How a helical minibinder meets a lysine-rich face of ComEA

What does it take to grip a protein surface that is crowded with positive charge but also broken up by greasy patches and bare glycines? That is the problem posed by the competence protein ComEA from a gammaproteobacterium, a member of a family that binds DNA during bacterial DNA uptake. Acidic side chains can answer the lysines, but charge alone does not cover the methionines, and long side chains need room. The binder here is a minibinder of 92 residues. Everything below, structures and changes in binding alike, is computed by a model that scores predicted interfaces; nothing is measured.

The target sequence, which may be one domain of the full protein: MQVADNSMSGSDQTAMESAKVNVNKATVKELMKVKGMSAAKARAMVAYRKKHGDFKSLDDMKNVKGFKKMTDEQMKEMQDQLTVE

The starting binder, which serves as the first baseline: MSLREILERMKEAIISLARRYNLSESEQLELLSYMYMFALDVQRLDFLSDEEKEDFADDFDNAVWRIVKELGIDNEAMYNVKLRAAERAKAQ

The two are predicted to dock like this:
């Protein structure tokens, strides 16, 4: 059963699909496969992790150059395609 | 007219053309490719500051995101457009 609300008792927030892109391991080209991810943002993600170390959570994306102007809608859509592990 | 206003008008024009003429996805991607070429040219303008170029890049990303959402463009097709544009940015 696919229900968009609380009737599903699974732990969806811990589900890591094999199709999600790992922000700590992905190349720029692999990040560019993410819907909404520009080449500039992909490069900024890689630069950030090289300078500051691995992303500990997707919330760290708010600190990356070029992500401050994203709406919550854009950010959530992008983060649904990403994982830290 | 500001670069932000230009991008907004380009976005509106692409969506309007796609809908008015019932453009195929391939034709929509061709219009987006021209928008990408414009963005690359803007990034090469020496009279723009680094901050202005960053602001434009953010506005461009938002405009493209909206076009893709409004027209329902397939992500794989869009990836190829993005890849092609990134390679052009590196061309000599």
């Amino acid at each position: 059963m696919q229900v968009a609300d609380n009737s599903m008792s699974g732990s969806d927030q811990t589900a890591m699909e094999s199709a999600k892109v790992n922000v700590n391991k992905a190349t720029v080209k692999e990040l560019m496969k993410v819907k909404g991810m520009s080449a500039a943002k992909a490069r900024a993600m890689v630069a950030y992790r090289k300078k500051h170390g691995d992303f500990k959570s997707l919330d760290d994306m708010k600190n990356v150059k070029g992500f401050k102007k994203m709406t919550d809608e854009q950010m959530k859509e992008m983060q649904d395609q990403l994982t830290v592990e | 007219m500001s670069l932000r206003e230009i991008l907004e008008r380009m976005k509106e024009a692409i969506i309007s053309l796609a809908r008015r003429y019932n453009l195929s996805e391939s034709e929509q991607l061709e219009l987006l490719s021209y928008m990408y070429m414009f963005a690359l040219d803007v990034q090469r303008l020496d009279f723009l500051s680094d901050e202005e170029k960053e602001d434009f890049a953010d506005d461009f990303d938002n405009a493209v995101w909206r076009i893709v959402k409004e027209l329902g463009i397939d992500n794989e097709a869009m990836y190829n457009v993005k890849l092609r544009a990134a390679e052009r940015a590196k061309a000599q």

Where do the two proteins meet in the starting model? Binder helix 3 lies along the target's Lys65 to Glu77 stretch, where Glu54 and Asp59 form salt bridges with target Lys65 and Lys69, and Trp65 packs on target Glu73 and Gln74. Asp61 reaches across to target Ser38 and Lys41. Binder helix 4 covers the target's Met32 to Met37 stretch, using Asn75, Tyr79 and Lys82. Each variant below is compared with the baseline of its moment, and a substitution is kept only if the variant becomes the new baseline.

Does the substitution Asp59 to Gln strengthen or weaken the complex with the target? In the baseline, Asp59 on binder helix 3 forms a salt bridge with target Lys69.

It weakens it, and the predicted loss is large. The model no longer settles on a pose it can trust, so there are no new contacts to read. Gln is polar but uncharged, so a likely factor is the lost attraction to the lysine. The baseline keeps Asp59.

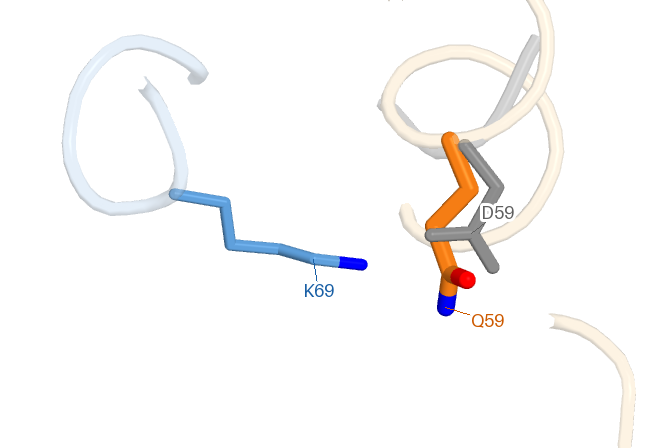
Binder Asp59 to Gln, laid onto the earlier design's pose, with the old side chain in gray, the new one in orange and target Lys69 in blue. These views use one predicted model apiece and draw its polar contacts as dashes; some don't hold up in repeat predictions, and the text doesn't count them.

Is binding impaired by Asn75 to Trp? Asn75, on binder helix 4, hydrogen-bonds to the backbone of target Lys33 and packs on target Lys35.

Yes, it is predicted to be impaired. Trp75 packs on target Lys35 and Gly36, but the hydrogen bond to Lys33 is gone. Elsewhere, binder Trp65 loses target Glu73 and Lys82 loses its bond to the backbone of target Val34. The extra aromatic surface probably does not repay the lost polar contacts. Asn75 stays.

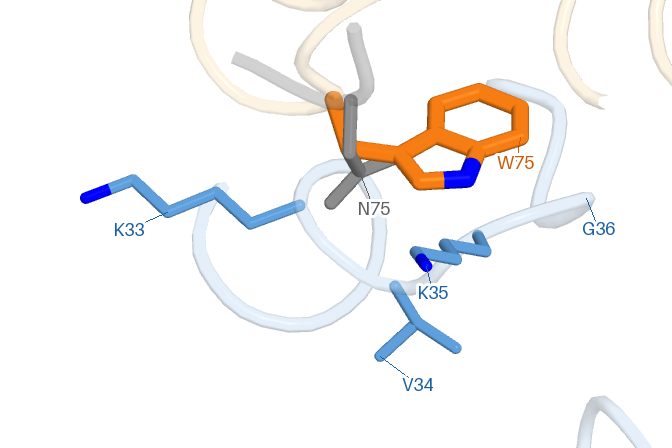
Binder Asn75 to Trp, with target Lys33, Val34, Lys35 and Gly36.

Tighter or looser binding after Asp61 to Glu together with Tyr79 to Glu? Asp61, on helix 3, hydrogen-bonds to target Ser38 and forms a salt bridge with target Lys41. Tyr79, on helix 4, packs on target Met32 and Lys33.

Much looser, by the model's estimate, with no dependable pose left to inspect. Glu61 keeps the negative charge, while Glu79 gives up an aromatic ring that covers a methionine, which may well contribute. The two changes come together, though, so neither can be singled out. Both are dropped.

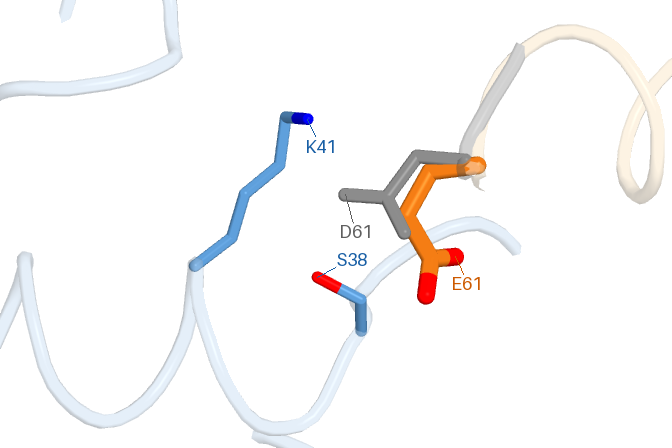
Binder Asp61 to Glu, laid onto the earlier design's pose, with target Ser38 and Lys41.

Do Arg66 to Asp and Leu83 to His strengthen or weaken the complex? Arg66, on helix 3, only grazes target Glu73, and Leu83, on helix 4, makes slight contact with target Lys29 and Met32.

They weaken it, and again the predicted drop is large and the pose is lost. Replacing a greasy Leu with a more polar His beside a methionine is a plausible part of the trouble, but the pair cannot be separated. The baseline is unchanged.

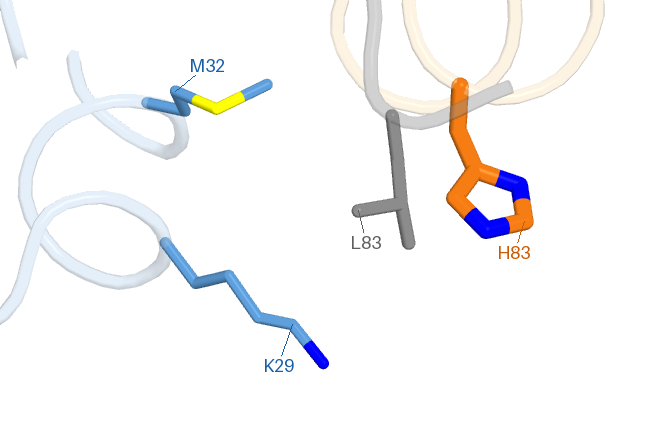
Binder Leu83 to His, laid onto the earlier design's pose, with target Lys29 and Met32.

Is binding impaired by Glu30 to Asp and Arg66 to Lys? Glu30, on helix 2, has no lasting contact with the target, and Arg66 has only its light brush with target Glu73.

No, it is predicted to be preserved, with no clear change either way. Asp30 and Lys66 both lack steady target contacts, and the salt bridge from binder Asp59 to target Lys69 drops out of the model. Both substitutions keep their residue's charge and sit where little touches the target, which fits the flat result. Neither is carried forward.

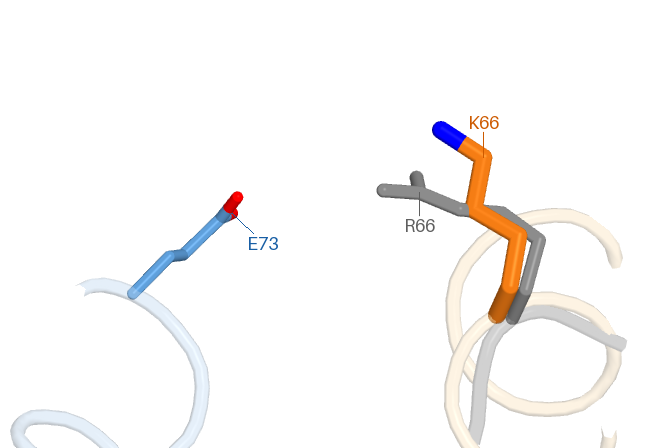
Binder Arg66 to Lys, with target Glu73.

Tighter or looser binding after Asn62 to Gln? Asn62, on helix 3, hydrogen-bonds to target Gln74.

Tighter, the model predicts. Gln62 now hydrogen-bonds to the backbone of target Lys69 instead. Gln carries the same amide group as Asn on a longer side chain, and that added reach probably helps. Gln62 joins the baseline.

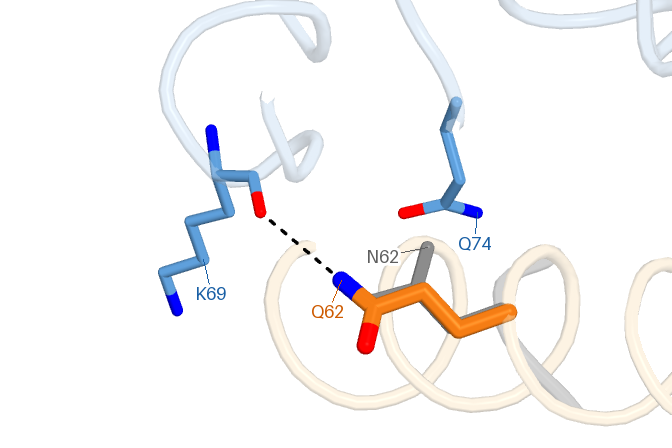
Binder Asn62 to Gln, with target Lys69 and Gln74.

Do Met37 to Asp and Ala86 to Tyr strengthen or weaken the complex? Binder Met37, on helix 2, has no steady target contact. Ala86, on helix 4, lies lightly against target Met32 and Ala39.

They strengthen it, according to the prediction. Asp37 still touches nothing on the target, but Tyr86 packs on target Val28, Lys29, Met32 and Ala39. Nearby, binder Glu87 gains a salt bridge with target Lys29, while binder Lys90 comes close to that same lysine, like charge near like. The new aromatic surface is the likelier source of the gain, though the pair was not split. Both substitutions are kept.

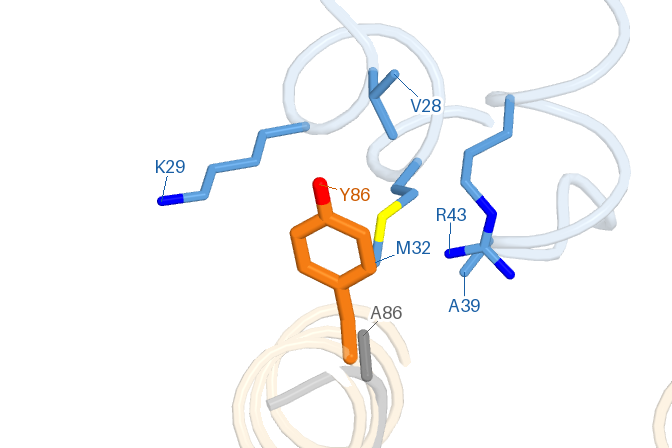
Binder Ala86 to Tyr, with target Val28, Lys29, Met32, Ala39 and Arg43.

Is binding impaired by Glu12 to Arg? Glu12, on helix 1, has no steady contact with the target.

No, the predicted binding is about the same. Arg12 makes no steady contact either. Two contacts elsewhere disappear, the Asp59 salt bridge with target Lys69 and the unfavorable closeness of binder Lys90 to target Lys29. A position this detached probably has little direct say in binding. Glu12 stays.

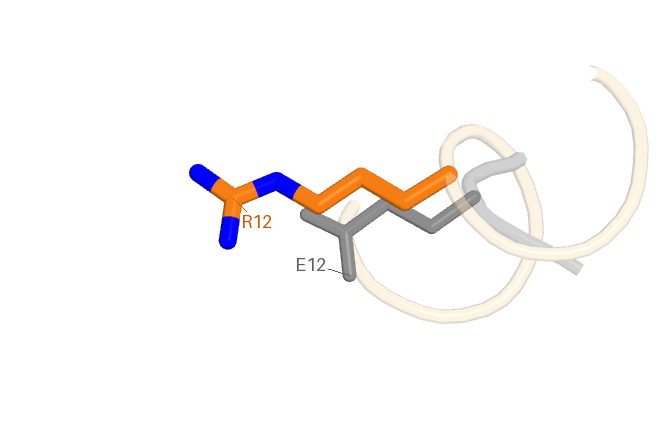
Binder Glu12 to Arg, with no target residue close enough to be drawn.

Tighter or looser binding after Glu87 to Leu? Glu87, on helix 4, holds the salt bridge with target Lys29.

Neither, really, in the model's view. Leu87 only skims target Lys29, and binder Lys90 is no longer near it. Losing one attraction and one repulsion together may roughly cancel out. The baseline keeps Glu87.

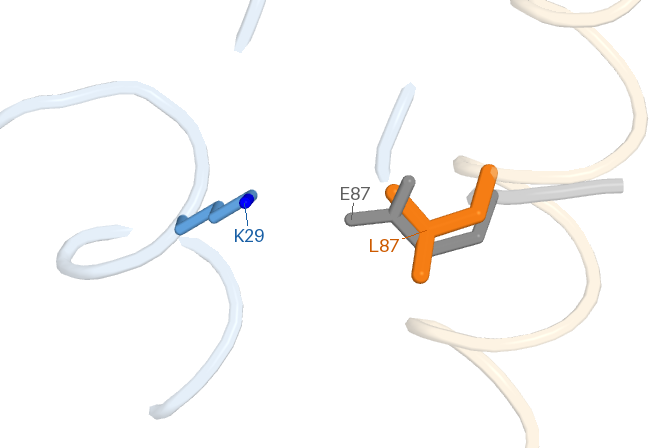
Binder Glu87 to Leu, with target Lys29.

Do Met35 to Ile and Asp50 to Glu strengthen or weaken the complex? Met35, on helix 2, and Asp50, on helix 3, both lack steady contacts with the target.

They weaken it, with a large predicted loss and no reliable pose. Both replacements look mild, and the contacts offer no explanation. Neither is kept.

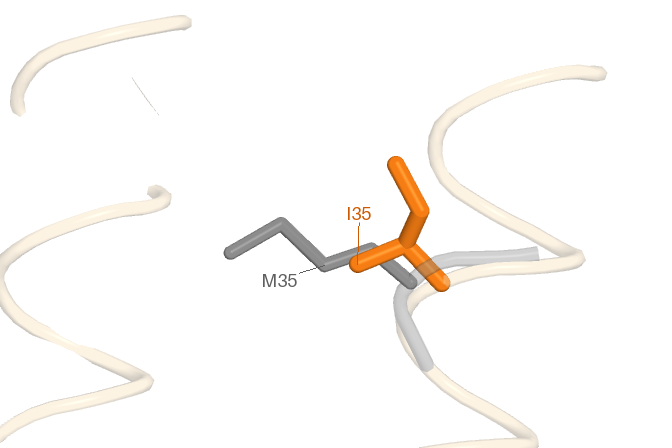
Binder Met35 to Ile, laid onto the earlier design's pose, with no target residue close enough to be drawn.

Is binding impaired by Glu54 to Arg, Lys69 to Arg and Glu76 to Arg? Glu54 packs on target Lys65 and forms a salt bridge with it. Binder Lys69, at the far end of helix 3, forms salt bridges with target Glu73 and Glu77. Glu76, on helix 4, has no steady contact.

No, it is predicted to hold about level. Arg54 now sets like charge beside target Lys65, Arg69 keeps only target Glu73, and Arg76 lightly meets target Met16. Binder Trp65 also loses its packing on target Glu73. These contacts alone would suggest a loss, so they do not explain the steady result. All three original residues remain.

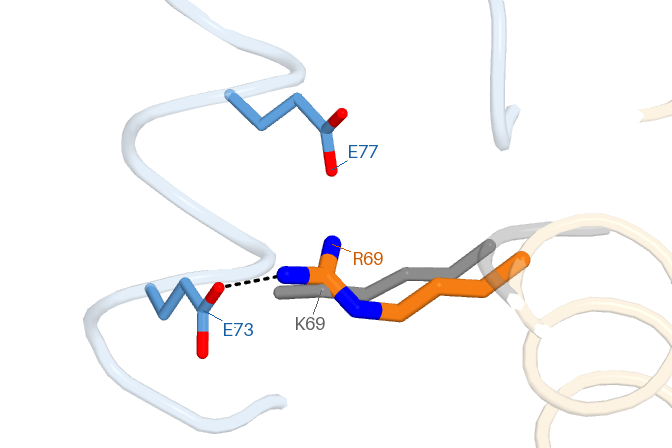
Binder Lys69 to Arg, with target Glu73 and Glu77.

Tighter or looser binding after Gln62 to Pro and Tyr79 to Phe? In this baseline Gln62 hydrogen-bonds to target Gln74, and Tyr79 packs on target Met32 and Lys33.

Much looser, as predicted, and the pose cannot be trusted. Proline tends to disrupt a helix, and position 62 lies within one, so that is a reasonable suspicion. Phe79 loses a hydroxyl as well, and the two effects are not isolated. Gln62 and Tyr79 stay.

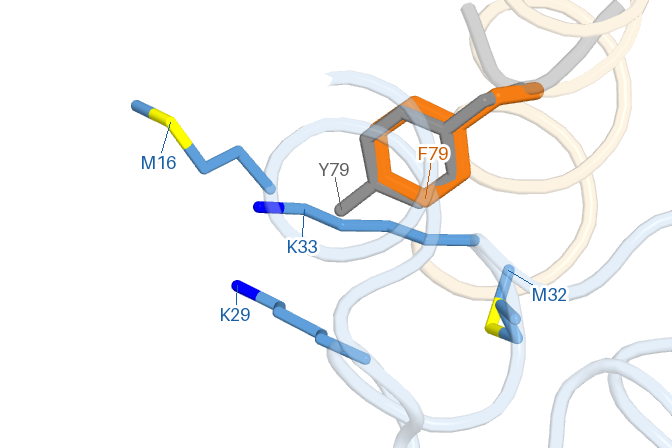
Binder Tyr79 to Phe, with target Met16, Lys29, Met32 and Lys33.

Does Tyr36 to Phe strengthen or weaken the complex? Tyr36, on helix 2, has no steady contact with the target.

It weakens it, and the predicted loss is large. Phe36 does not touch the target either, yet the whole pose shifts. Binder Glu51 now pairs with target Lys69, Asp58 pairs with target Lys41, and Trp65 packs on target Lys35. In exchange, Glu54 loses its salt bridge with target Lys65, Asp58 its packing on target Lys69, and Arg4 its closeness to Lys69. Only a hydroxyl has been removed, so that group probably matters within the binder, but the contacts do not show how. Tyr36 stays.

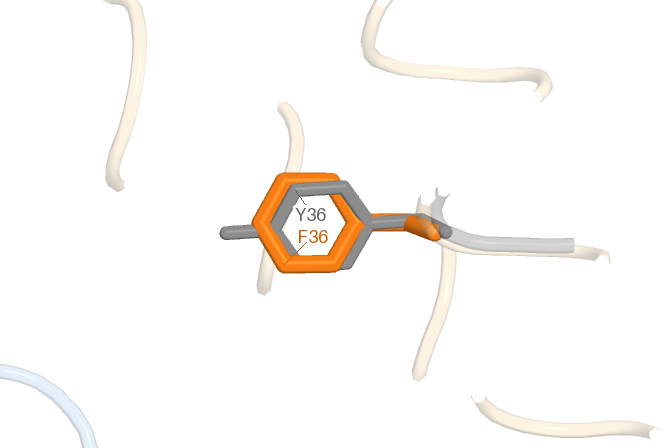
Binder Tyr36 to Phe, with the old binder laid onto the new pose and no target residue close enough to be drawn.

Is binding impaired by Met10 to Gln and Leu40 to Gln? Met10, on helix 1, and Leu40, on helix 2, have no steady target contacts.

No, it is predicted to be preserved. Neither new Gln reaches the target steadily. Elsewhere, Asp58 gains packing on target Gly66, while Trp65 loses target Glu73 and binder Lys69 loses both of its salt bridges. Those losses seem to cost little here, perhaps because other contacts make up for them. The baseline does not change.

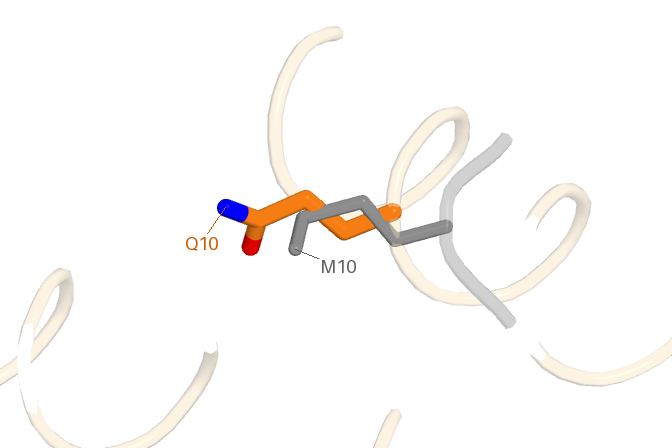
Binder Met10 to Gln, with no target residue close enough to be drawn.

Tighter or looser binding after Trp65 to Gln? Trp65, on helix 3, packs on target Glu73 and Gln74.

Much looser, the model predicts. Gln65 merely brushes target Gly36 and Gln74. Binder Asp61 also loses its hydrogen bond to target Ser38, binder Lys69 its salt bridge with target Glu77, and binder Lys90 its closeness to target Lys29. Gln has none of Trp's broad aromatic surface, which is the likely reason. Trp65 stays.

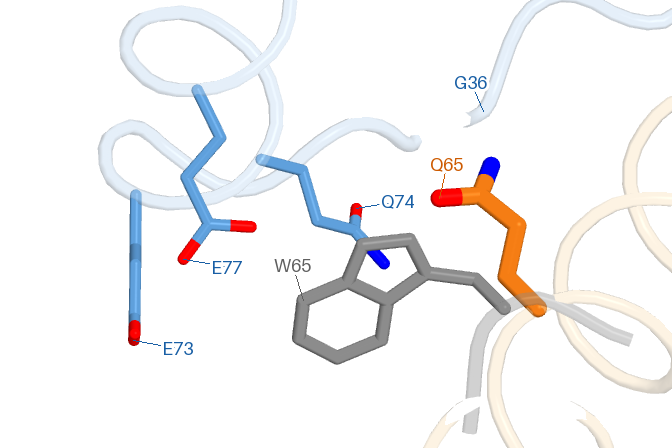
Binder Trp65 to Gln, with target Gly36, Glu73, Gln74 and Glu77.

Do Leu31 to Val, Arg66 to Glu and Val81 to Phe strengthen or weaken the complex? These residues, on helices 2, 3 and 4 in that order, all lack steady target contacts in the baseline.

They strengthen it, by the model's reckoning. The new residues do not touch the target steadily either, but their surroundings change. Trp65 now packs on target Gly36 and Met70 rather than Glu73, and Asp58 packs on target Gly66, while binder Lys69 loses its salt bridges with target Glu73 and Glu77. The improved packing of Trp65 may be what helps, but which substitution brings it about is unknown. All three are carried forward.

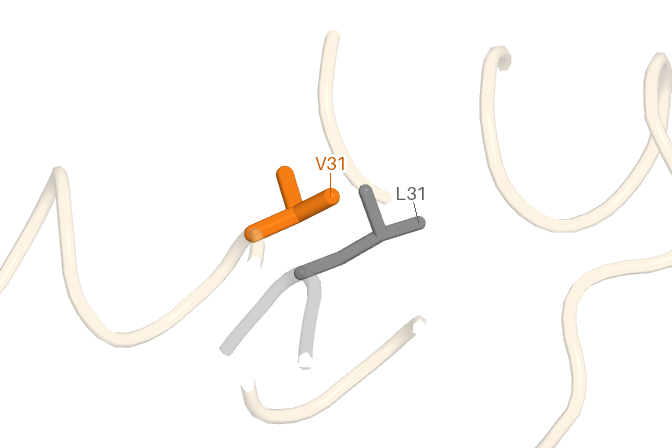
Binder Leu31 to Val, with no target residue close enough to be drawn.

Is binding impaired by Asp58 to Tyr and Trp65 to Tyr? Asp58, on helix 3, packs on target Gly66 and Lys69, and Trp65 packs on target Gly36, Met70 and Gln74.

Yes, the prediction is that it is impaired. Tyr58 packs on target Lys69 and hydrogen-bonds to its backbone. Tyr65 packs on target Gln74 and hydrogen-bonds to target Glu77, but it no longer covers Gly36 or Met70. The salt bridge from Asp59 to target Lys69 is lost too. New hydrogen bonds apparently do not make up for the lost packing and charge, though the two changes are not separated. Both are dropped.

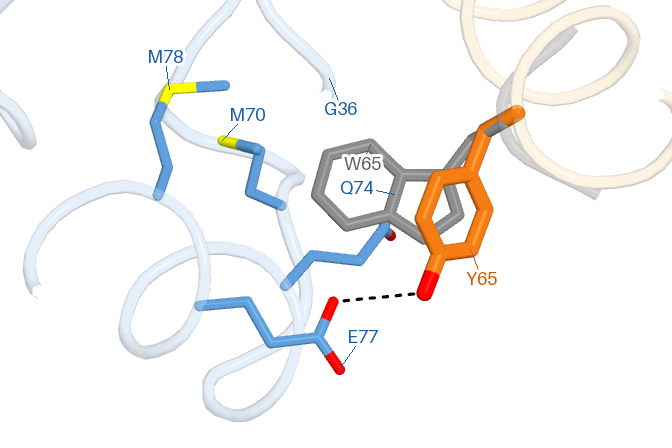
Binder Trp65 to Tyr, with target Gly36, Met70, Gln74, Glu77 and Met78.

Tighter or looser binding after Trp65 to His? This changes Trp65 alone, with its packing on target Gly36, Met70 and Gln74.

Looser, in the model's prediction. His65 makes only light contact with target Gln74. Its ring is smaller and more polar than Trp's, so it probably covers too little of this surface. Trp65 stays.

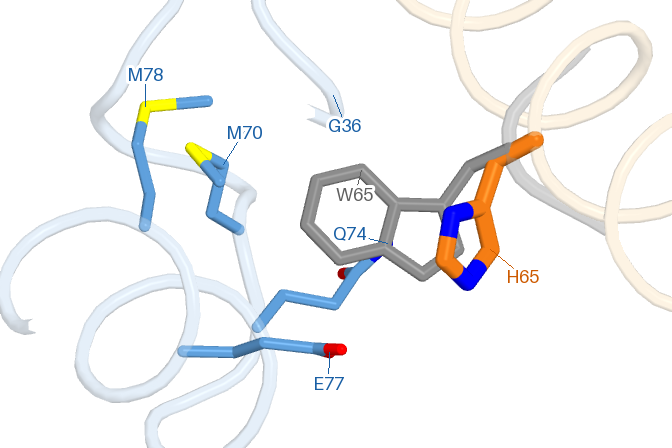
Binder Trp65 to His, with target Gly36, Met70, Gln74, Glu77 and Met78.

Do Glu12 to Arg and Asp41 to Ala strengthen or weaken the complex? Glu12, on helix 1, and Asp41, on helix 2, have no steady target contacts.

They do neither, as far as the model can tell. Arg12 and Ala41 are just as detached from the target, which fits the unchanged result. The baseline keeps Glu12 and Asp41.

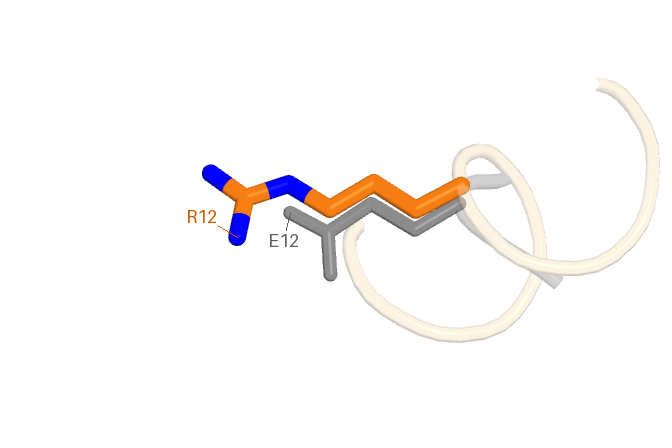
Binder Glu12 to Arg, with no target residue close enough to be drawn.

Which design comes out best overall? It is the baseline carrying Leu31 to Val, Met37 to Asp, Asn62 to Gln, Arg66 to Glu, Val81 to Phe and Ala86 to Tyr, and it is predicted to bind far better than the starting binder.

The best design: MSLREILERMKEAIISLARRYNLSESEQLEVLSYMYDFALDVQRLDFLSDEEKEDFADDFDQAVWEIVKELGIDNEAMYNFKLRAYERAKAQ

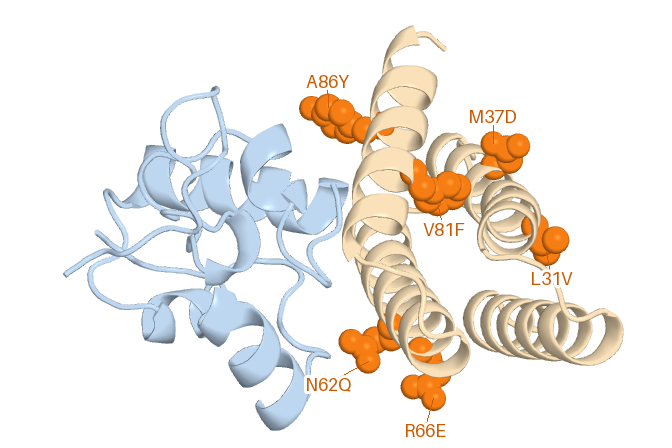
The whole final complex, with the target in pale blue, the binder in pale orange and the side chains that differ from the start as orange spheres.

So what does this target want from a binder? The predictions favor a broad aromatic at binder position 65, where Trp does better than Gln or His in single substitutions, and where Tyr also fares worse, though alongside another change. They favor Asp at 59, facing target Lys69. That salt bridge comes and goes in variants that hold level, so the contact alone may not be the whole story. At 62, Gln is preferred to Asn, and at 75, Asn to Trp, which points to a polar side chain that can hydrogen-bond at each place.

Which lessons are less certain? Tyr86 appears to suit the patch formed by target Val28, Lys29, Met32 and Ala39, but it arrived with another substitution. Tyr79 and Asp61 make good contacts in the final model, and the variants that alter them do badly, yet always with a second change. Glu54 and Glu87 sit well beside target lysines, but replacing them costs little in the predictions, so they look helpful rather than essential.

What is best avoided? The predictions speak against trimming the aromatic surface at 65 and against removing the charge at 59. Proline within helix 3 is a sensible thing to avoid, although it was tried only in combination. Residues away from the target deserve care too. Tyr36 touches nothing on ComEA, yet losing its hydroxyl is predicted to cost a great deal, while changes at Glu12 hardly matter. Distance from the target, then, does not by itself make a position safe to change.